Side-chain changes in a minibinder against a Prevotella YbjN domain-containing protein

The target is a YbjN domain-containing protein from Prevotella.

Target sequence: MDKRSMVISVLEDMGYQPRVDSDGDVLFRFQMKHLYVLATQQEETPFLVVMLPQFYEMSEGEEIKVLTLCNKLTREVRLAKIYIDTNLTEVTASCEFFYSDEASLRLQLEHSLVILGRVRSAFRQALVEFEE

Starting minibinder sequence: QTIIERLPSGEEREAVDQILDALQEGREPKATPEQRELAAEYLDEVANLDPEVLEAQGFDPEDVADARELVERLRR

Predicted structure:
Amino acid sequence: MDKRSMVISVLEDMGYQPRVDSDGDVLFRFQMKHLYVLATQQEETPFLVVMLPQFYEMSEGEEIKVLTLCNKLTREVRLAKIYIDTNLTEVTASCEFFYSDEASLRLQLEHSLVILGRVRSAFRQALVEFEE
Amino acid sequence: QTIIERLPSGEEREAVDQILDALQEGREPKATPEQRELAAEYLDEVANLDPEVLEAQGFDPEDVADARELVERLRR
């Protein structure tokens, strides 16, 4: 079973309705958010990225503040990267993992969902605290 | 048991997902009365999650407020 098909199967077993986007990656709704699983990268490698894209839009003049918060949260949130795009417009979070079989893939997805499900709230709390 | 575990088919889950997308994008959802009620039940469940469940299941607290607003629009 290829990587994308395994991801789809695991997500369906967990009760989600995944679909394939125009880039061939897997998209699904988690709670009130959409997450992506980047299943087309390095198809022969048992490595996946789960992404919560563009959850915070930057205003002009926020660049240093937002970079500081991304750095802080990446240090503090286990297994997550929190970063901005090269055009300095929006913040994204991702979890990355290797897997050995379908069971380990499911376990890593479950962890990634819990982590990414809280990132938006954690970022906004850190933003408030930064301005205090 | 959660509302997600009670949805009997992938078609019903997909219909709920499309309704939520339409609402979040400010569009009128295209749905049967039965599909609208399923989506409303999901949104009500999210809107009424207690703090212990939010923490344990990793729900974003802002999702609770969003769900509350959307269920009101869906039932309007």

All structures and all shifts in binding described here come from calculation, not experiment.

The first candidate has isoleucine in place of Gln24, in the binder's second helix, and phenylalanine in place of Asp60, in a loop. It is predicted to bind worse. Gln24 hydrogen-bonds to target Arg29 and the Met32 backbone, while Asp60 forms salt bridges with target Lys33 and Arg120. Neither hydrophobic replacement can supply those bonds, a likely cost, though the candidate has no reliable pose. The starting design remains the parent.

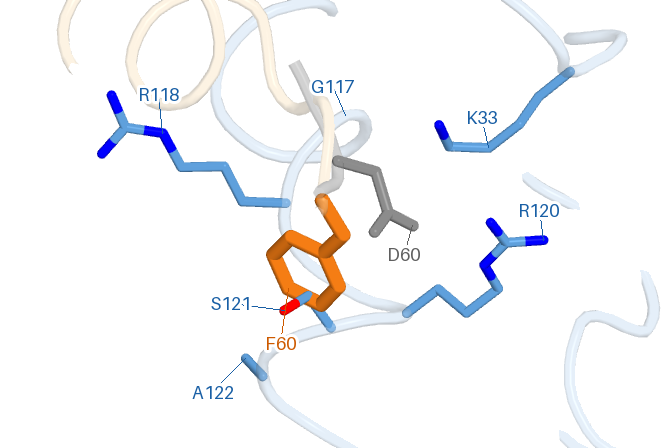
Phenylalanine in place of Asp60, overlaid on the parent's pose near target Lys33, Arg120 and Ser121, with the old side chain gray, the new one orange and target residues blue. Dashes in these pictures mark polar contacts in a single prediction; only those that persist from model to model count as bonds in the text.

Alanine in place of Glu14, in the second helix, with glutamate in place of Asp60, gives a predicted gain. Ala14 rests against target Gln17, which Glu14 only grazes. The longer Glu60 retains the salt bridges to target Lys33 and Arg120 and adds a hydrogen bond to the Ser121 backbone. Either change may help, and both carry into the new parent.

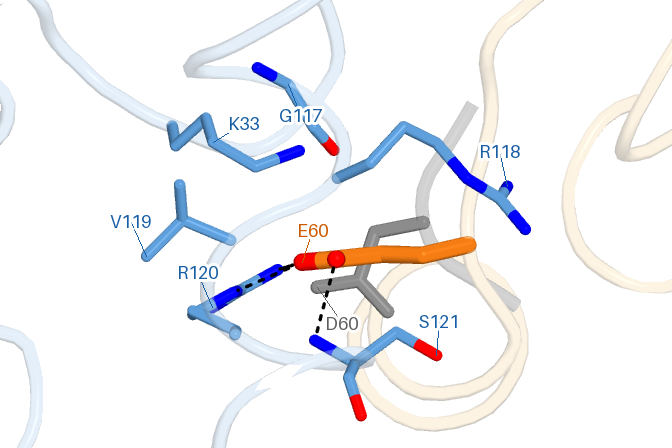
Glutamate in place of Asp60, with target Lys33, Arg120 and Ser121.

Phenylalanine in place of Glu62 and valine in place of Asp63, both in the fourth helix, are strongly disfavored by the calculation. In the parent, Glu62 pairs with target Arg124, and Asp63 with target Lys33 and Arg120. No dependable pose emerges, plausibly because this basic patch loses its acidic partners. The parent stays.

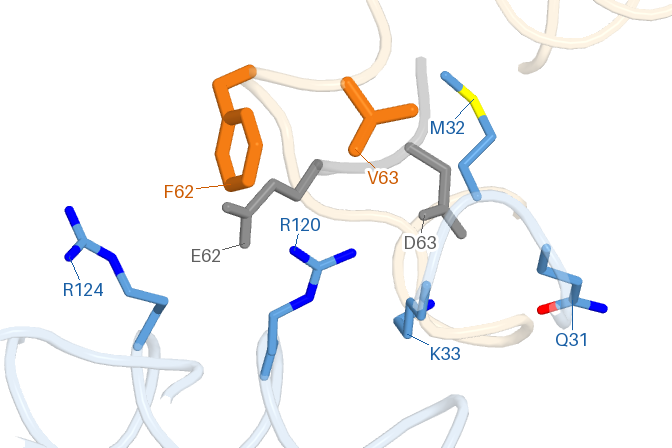
Phenylalanine in place of Glu62 and valine in place of Asp63, near target Lys33, Arg120 and Arg124.

With tyrosine in place of Gln24 and glutamate in place of Asp63, predicted binding is essentially unchanged. Tyr24 trades glutamine's hydrogen bonds for packing against target Met32. Glu63 keeps the salt bridge to target Lys33 but loses the one to Arg120. New packing may offset the lost polar contacts, and neither change is retained.

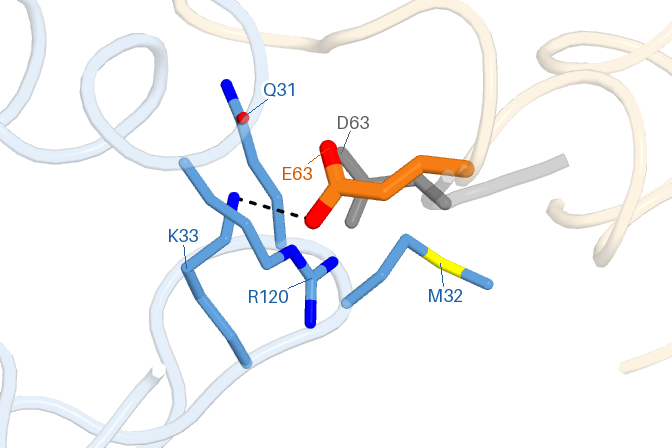
Glutamate in place of Asp63, with target Met32, Lys33 and Arg120.

Alanine in place of Pro8, in the first helix, and glutamate in place of Pro61, in the fourth, are predicted to boost binding. Ala8 merely brushes target Met14 and Gly15, and Glu61 has no persistent partner. Elsewhere, binder Leu20 and Tyr42 settle against target Met32. Proline restricts the backbone, so the benefit may come indirectly from how the helices sit. Both changes join the parent.

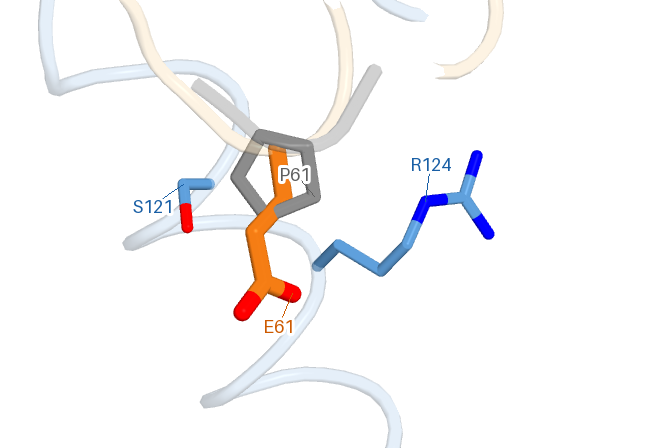
Glutamate in place of Pro61, near target Ser121 and Arg124.

A candidate with phenylalanine in place of Leu43, in the third helix, and lysine in place of Asp63 is predicted to bind much worse. Both original residues lie against target Met32. Lysine would bring positive charge toward target Lys33 and Arg120, and phenylalanine could crowd the methionine. Without a trustworthy pose, both explanations are tentative. The parent is kept.

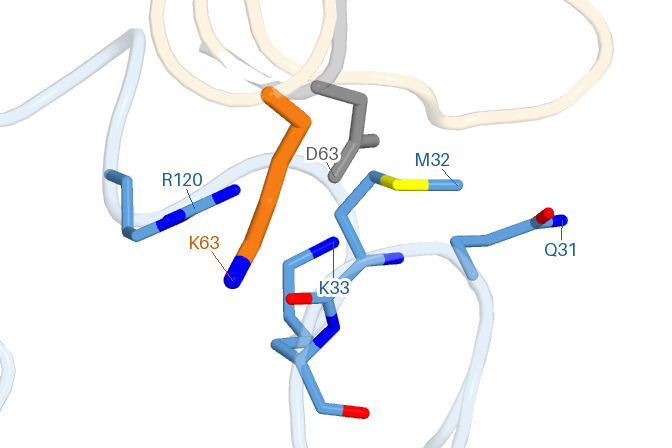
Lysine in place of Asp63, overlaid on the parent's pose near target Met32, Lys33 and Arg120.

Glutamine in place of both Ala14 and Asp17, in the second helix, brings a large predicted loss. The positions still touch target Gln17 and Arg29, respectively, while binder Leu20 leaves target Met32. Removing negative charge beside an arginine may matter, although Asp17 has no salt bridge in this parent. Both changes are dropped.

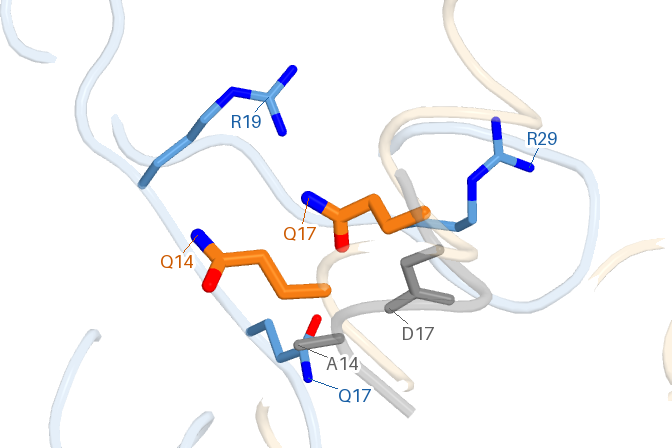
Glutamine in place of Ala14 and Asp17, with target Gln17, Arg19 and Arg29.

Glutamate in place of Ala14 and aspartate in place of Glu60 restore the starting residues, and predicted binding is stronger. Glu14 still contacts target Gln17, and Asp60 keeps the salt bridges to target Lys33 and Arg120. Binder Glu5 and Arg13 gain packing on target Gly15 and Gln17, respectively. Since the opposite changes were favored earlier, the preference appears to depend on the proline replacements. This becomes the parent, differing from the start only by Ala8 and Glu61.

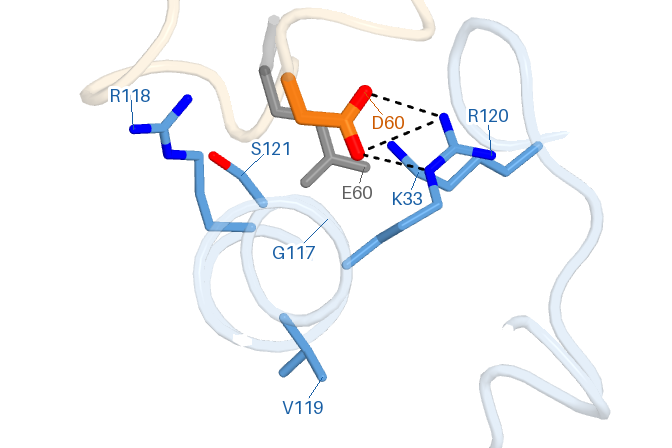
Aspartate in place of Glu60, with target Lys33, Arg120 and Ser121.

Alanine in place of Glu14, with leucine in place of Gln57 in the loop, is predicted to diminish binding sharply. Position 14 still meets target Gln17, and the backbone at 57 still bonds to target Gln31. Binder Glu55 loses its packing on target Arg118, and Glu5 and Arg13 lose theirs, but the changed positions themselves offer little explanation. The parent stands.

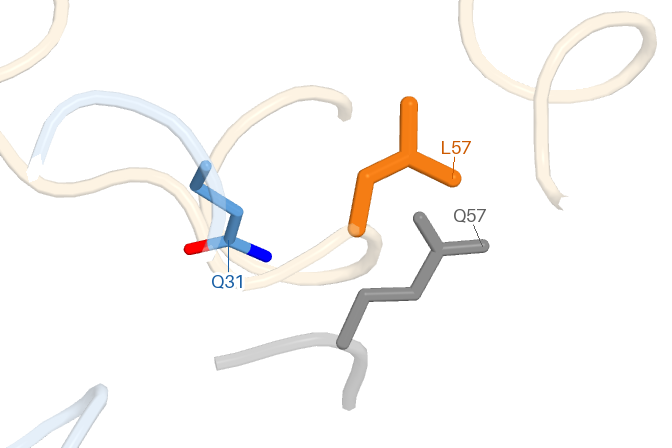
Leucine in place of Gln57, beside target Gln31.

With isoleucine in place of Leu20, in the second helix, and glutamine in place of Glu55, in the loop, predicted binding is much weaker. Ile20 lies against target Arg29 as leucine does, but Gln55 largely withdraws from target Arg118. Binder Arg13 also comes close to target Arg29, where like charges may repel. Neither change is adopted.

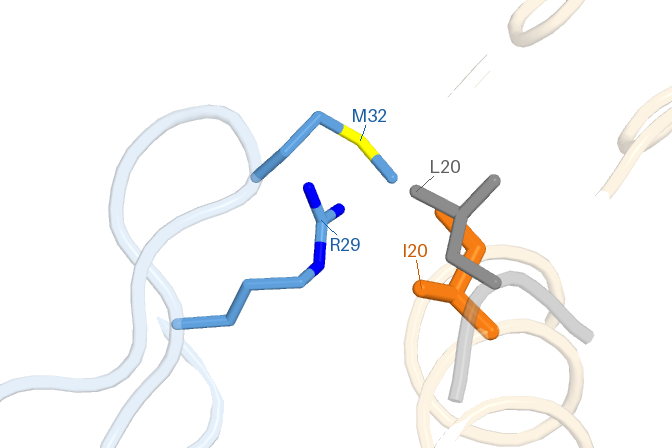
Isoleucine in place of Leu20, with target Arg29 and Met32.

Leucine in place of Gln57, paired with proline in place of Glu61, is disfavored by the calculation. The backbone bond from position 57 to target Gln31 persists, and Pro61 only skims target Ser121. Binder Glu55 again loses target Arg118. Both candidates with Leu57 lose ground, suggesting that glutamine suits this loop better, though the change is never isolated. The parent is retained.

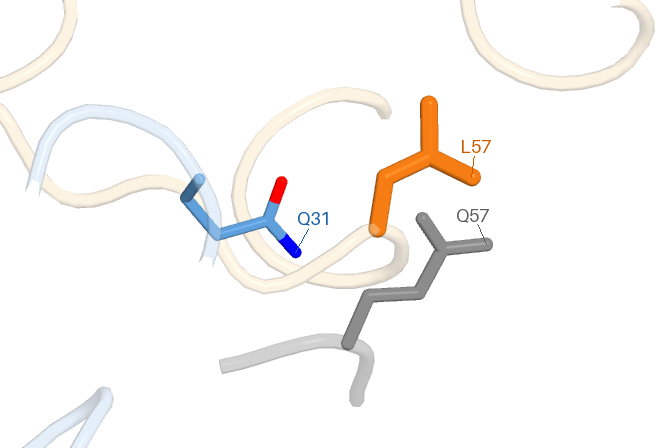
Leucine in place of Gln57, next to target Gln31.

Methionine in place of the loop's Phe59 and phenylalanine in place of Glu62 produce a large predicted loss. Met59 still lies against target Gln31, but the position's backbone bonds to Gln31 and Arg118 disappear. Phe62 touches target Arg124 yet cannot replace glutamate's salt bridges to Arg120 and Arg124, probably a substantial cost. Both changes are discarded.

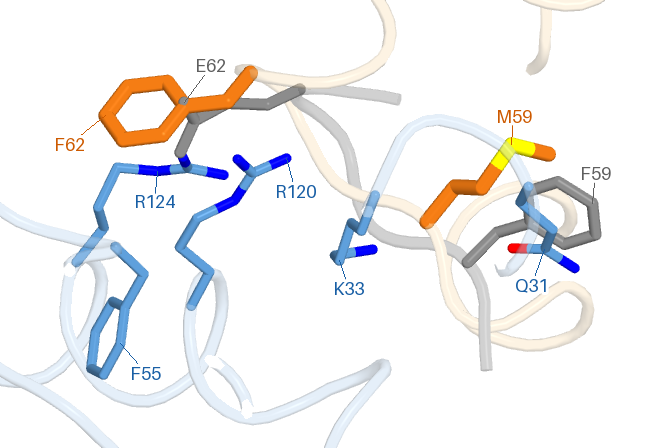
Methionine in place of Phe59 and phenylalanine in place of Glu62, with target Gln31, Arg120 and Arg124.

A candidate carrying glutamate in place of Asp21, in the second helix, and proline in place of Ala56, in the loop, is predicted to bind far worse. Glu21 preserves the salt bridge to target Arg29 and the hydrogen bond to His34, while position 56 stays at the fringe. Binder Gln24 loses its bond to the target's Met32 backbone. A longer acid or stiffer loop could disturb the fit, but the contacts do not explain so large an effect. The parent holds.

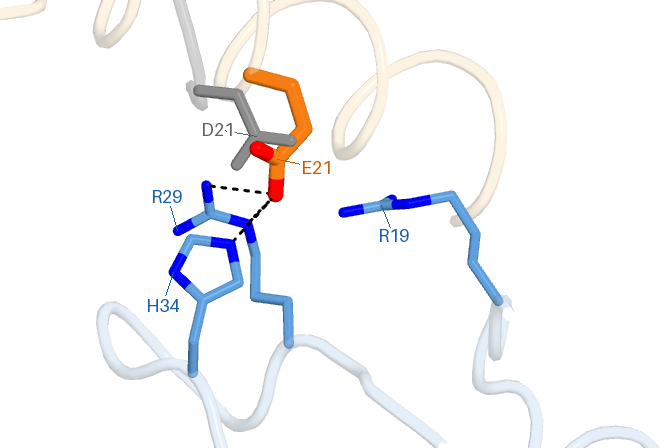
Glutamate in place of Asp21, with target Arg19, Arg29 and His34.

Alanine in place of Glu14 with isoleucine in place of Leu20 is predicted to diminish binding. Both positions keep their target partners, Gln17 and Arg29, while binder Glu5 and Asp60 lose packing on target Gly15 and Ser121. Isoleucine, shared with an earlier loss, branches near the backbone and may suit this helix less well than leucine. The parent is unchanged.

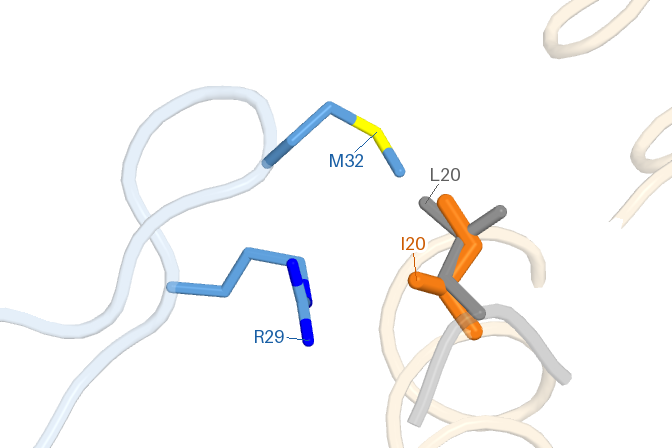
Isoleucine in place of Leu20, near target Arg29 and Met32.

Serine in place of Arg13, in the second helix, and asparagine in place of Lys30, in a loop, are heavily disfavored by the calculation. Ser13 exchanges arginine's packing on target Gln17 for hydrogen bonds to Gln17 and the Gly15 backbone. Position 30 has no lasting target contact either way. The small serine may cover too little surface, and neither change goes forward.

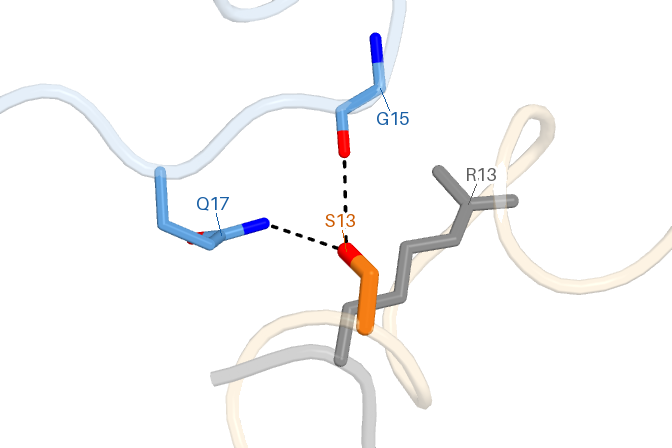
Serine in place of Arg13, with target Gly15 and Gln17.

Glutamine in place of Ala56 with methionine in place of Phe59 gives weaker predicted binding. Gln56, like alanine, scarcely reaches target Val114. Met59 keeps its packing on target Gln31 and backbone bond to Arg118, but the backbone bond to Gln31 is again missing. The rigid ring may position the loop better than flexible methionine. The parent remains.

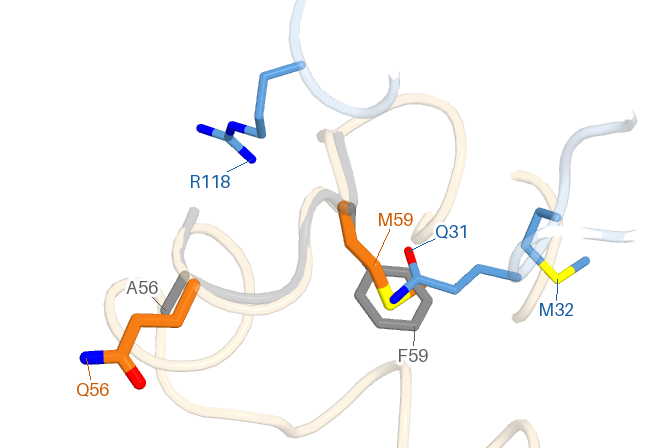
Glutamine in place of Ala56 and methionine in place of Phe59, with target Gln31, Met32 and Arg118.

Alanine in place of Glu14 together with glutamine in place of Glu55 is predicted to bind better. The binder shifts, and Ala14 leaves target Gln17 for a backbone-to-backbone hydrogen bond with target Gly15. Gln55, unlike Glu55, bonds through its backbone to target Arg118 and rests on Ser121. The backbones of binder Ala56 and Gly58 engage target Arg118 and Lys33, respectively, and Asp21 regains target Arg19. Each change has appeared in disfavored candidates, so the gain may depend on their combination and the new pose. Both enter the parent.

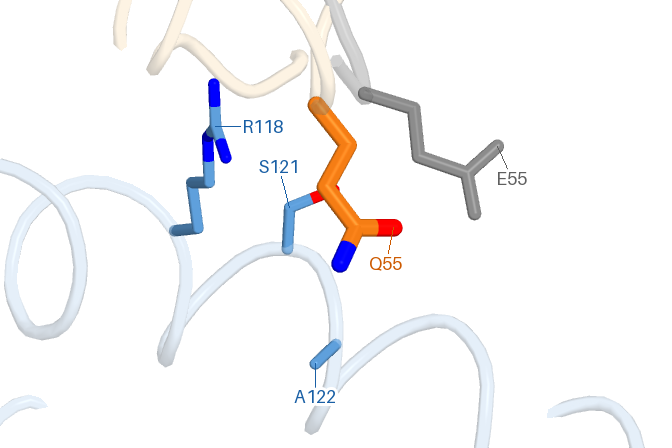
Glutamine in place of Glu55, with the old binder overlaid on the new pose beside target Arg118 and Ser121.

Isoleucine in place of Arg13 and aspartate in place of Glu62 lead to a large predicted loss. In the shifted parent, Arg13 lies across target Gly15 and Tyr16 and hydrogen-bonds to Tyr16 and the Met14 backbone. Ile13 hardly reaches Gly15. The shorter Asp62 retains the salt bridges to target Arg120 and Arg124 but not the packing on Arg120, and binder Asp60 loses target Lys33. Reach probably matters, and both changes are rejected.

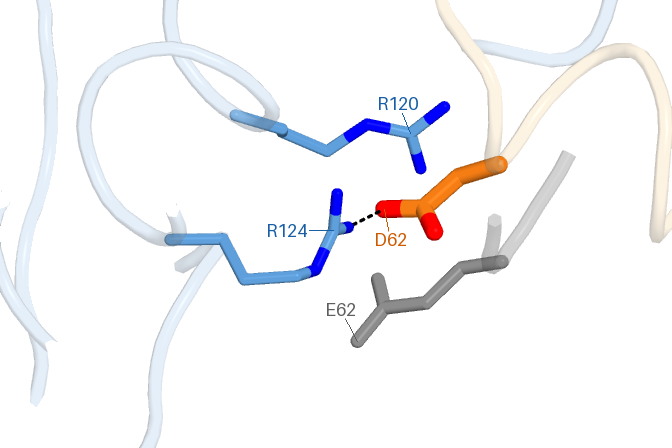
Aspartate in place of Glu62, with target Arg120 and Arg124.

The best design overall carries Ala8, Ala14, Gln55 and Glu61. It is predicted to bind far better than the start, with a confidently modelled interface.

Final sequence: QTIIERLASGEERAAVDQILDALQEGREPKATPEQRELAAEYLDEVANLDPEVLQAQGFDEEDVADARELVERLRR

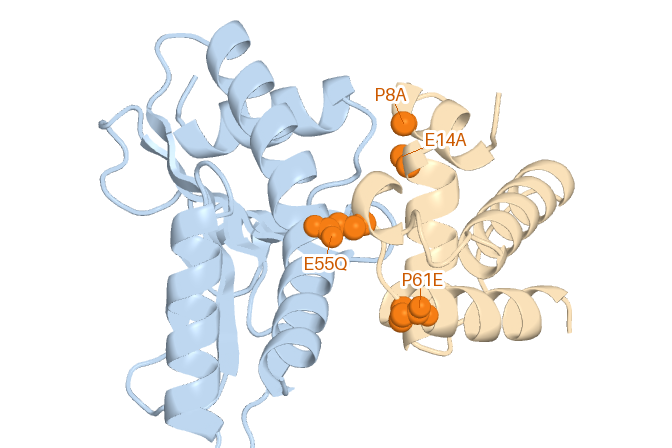
The final complex, with the target pale blue, the binder pale orange and side chains that differ from the start as orange spheres.

The predictions favor a binder that meets this target's basic patches with acids. Binder Asp60, Glu62 and Asp63 serve target Lys33, Arg120 and Arg124, while Asp21 engages target Arg19, Arg29 and His34. Binder Asp17, Leu20 and Gln24 surround target Arg29 with acidic, aliphatic and hydrogen-bonding side chains. Hydrophobic Leu43 and Phe59 cover target Met32, and the long, polar Arg13 spans target Met14 to Tyr16. In the final pose, small Ala14 and neutral Gln55 accompany backbone bonds to target Gly15 and Arg118.

Because every change is tested in a pair, individual preferences remain inferences. The calculations argue against hydrophobic or positive residues in the acidic cluster at 60, 62 and 63, shorter side chains at 13, isoleucine at 20, leucine at 57 and methionine at 59. They also favor replacing the prolines at 8 and 61.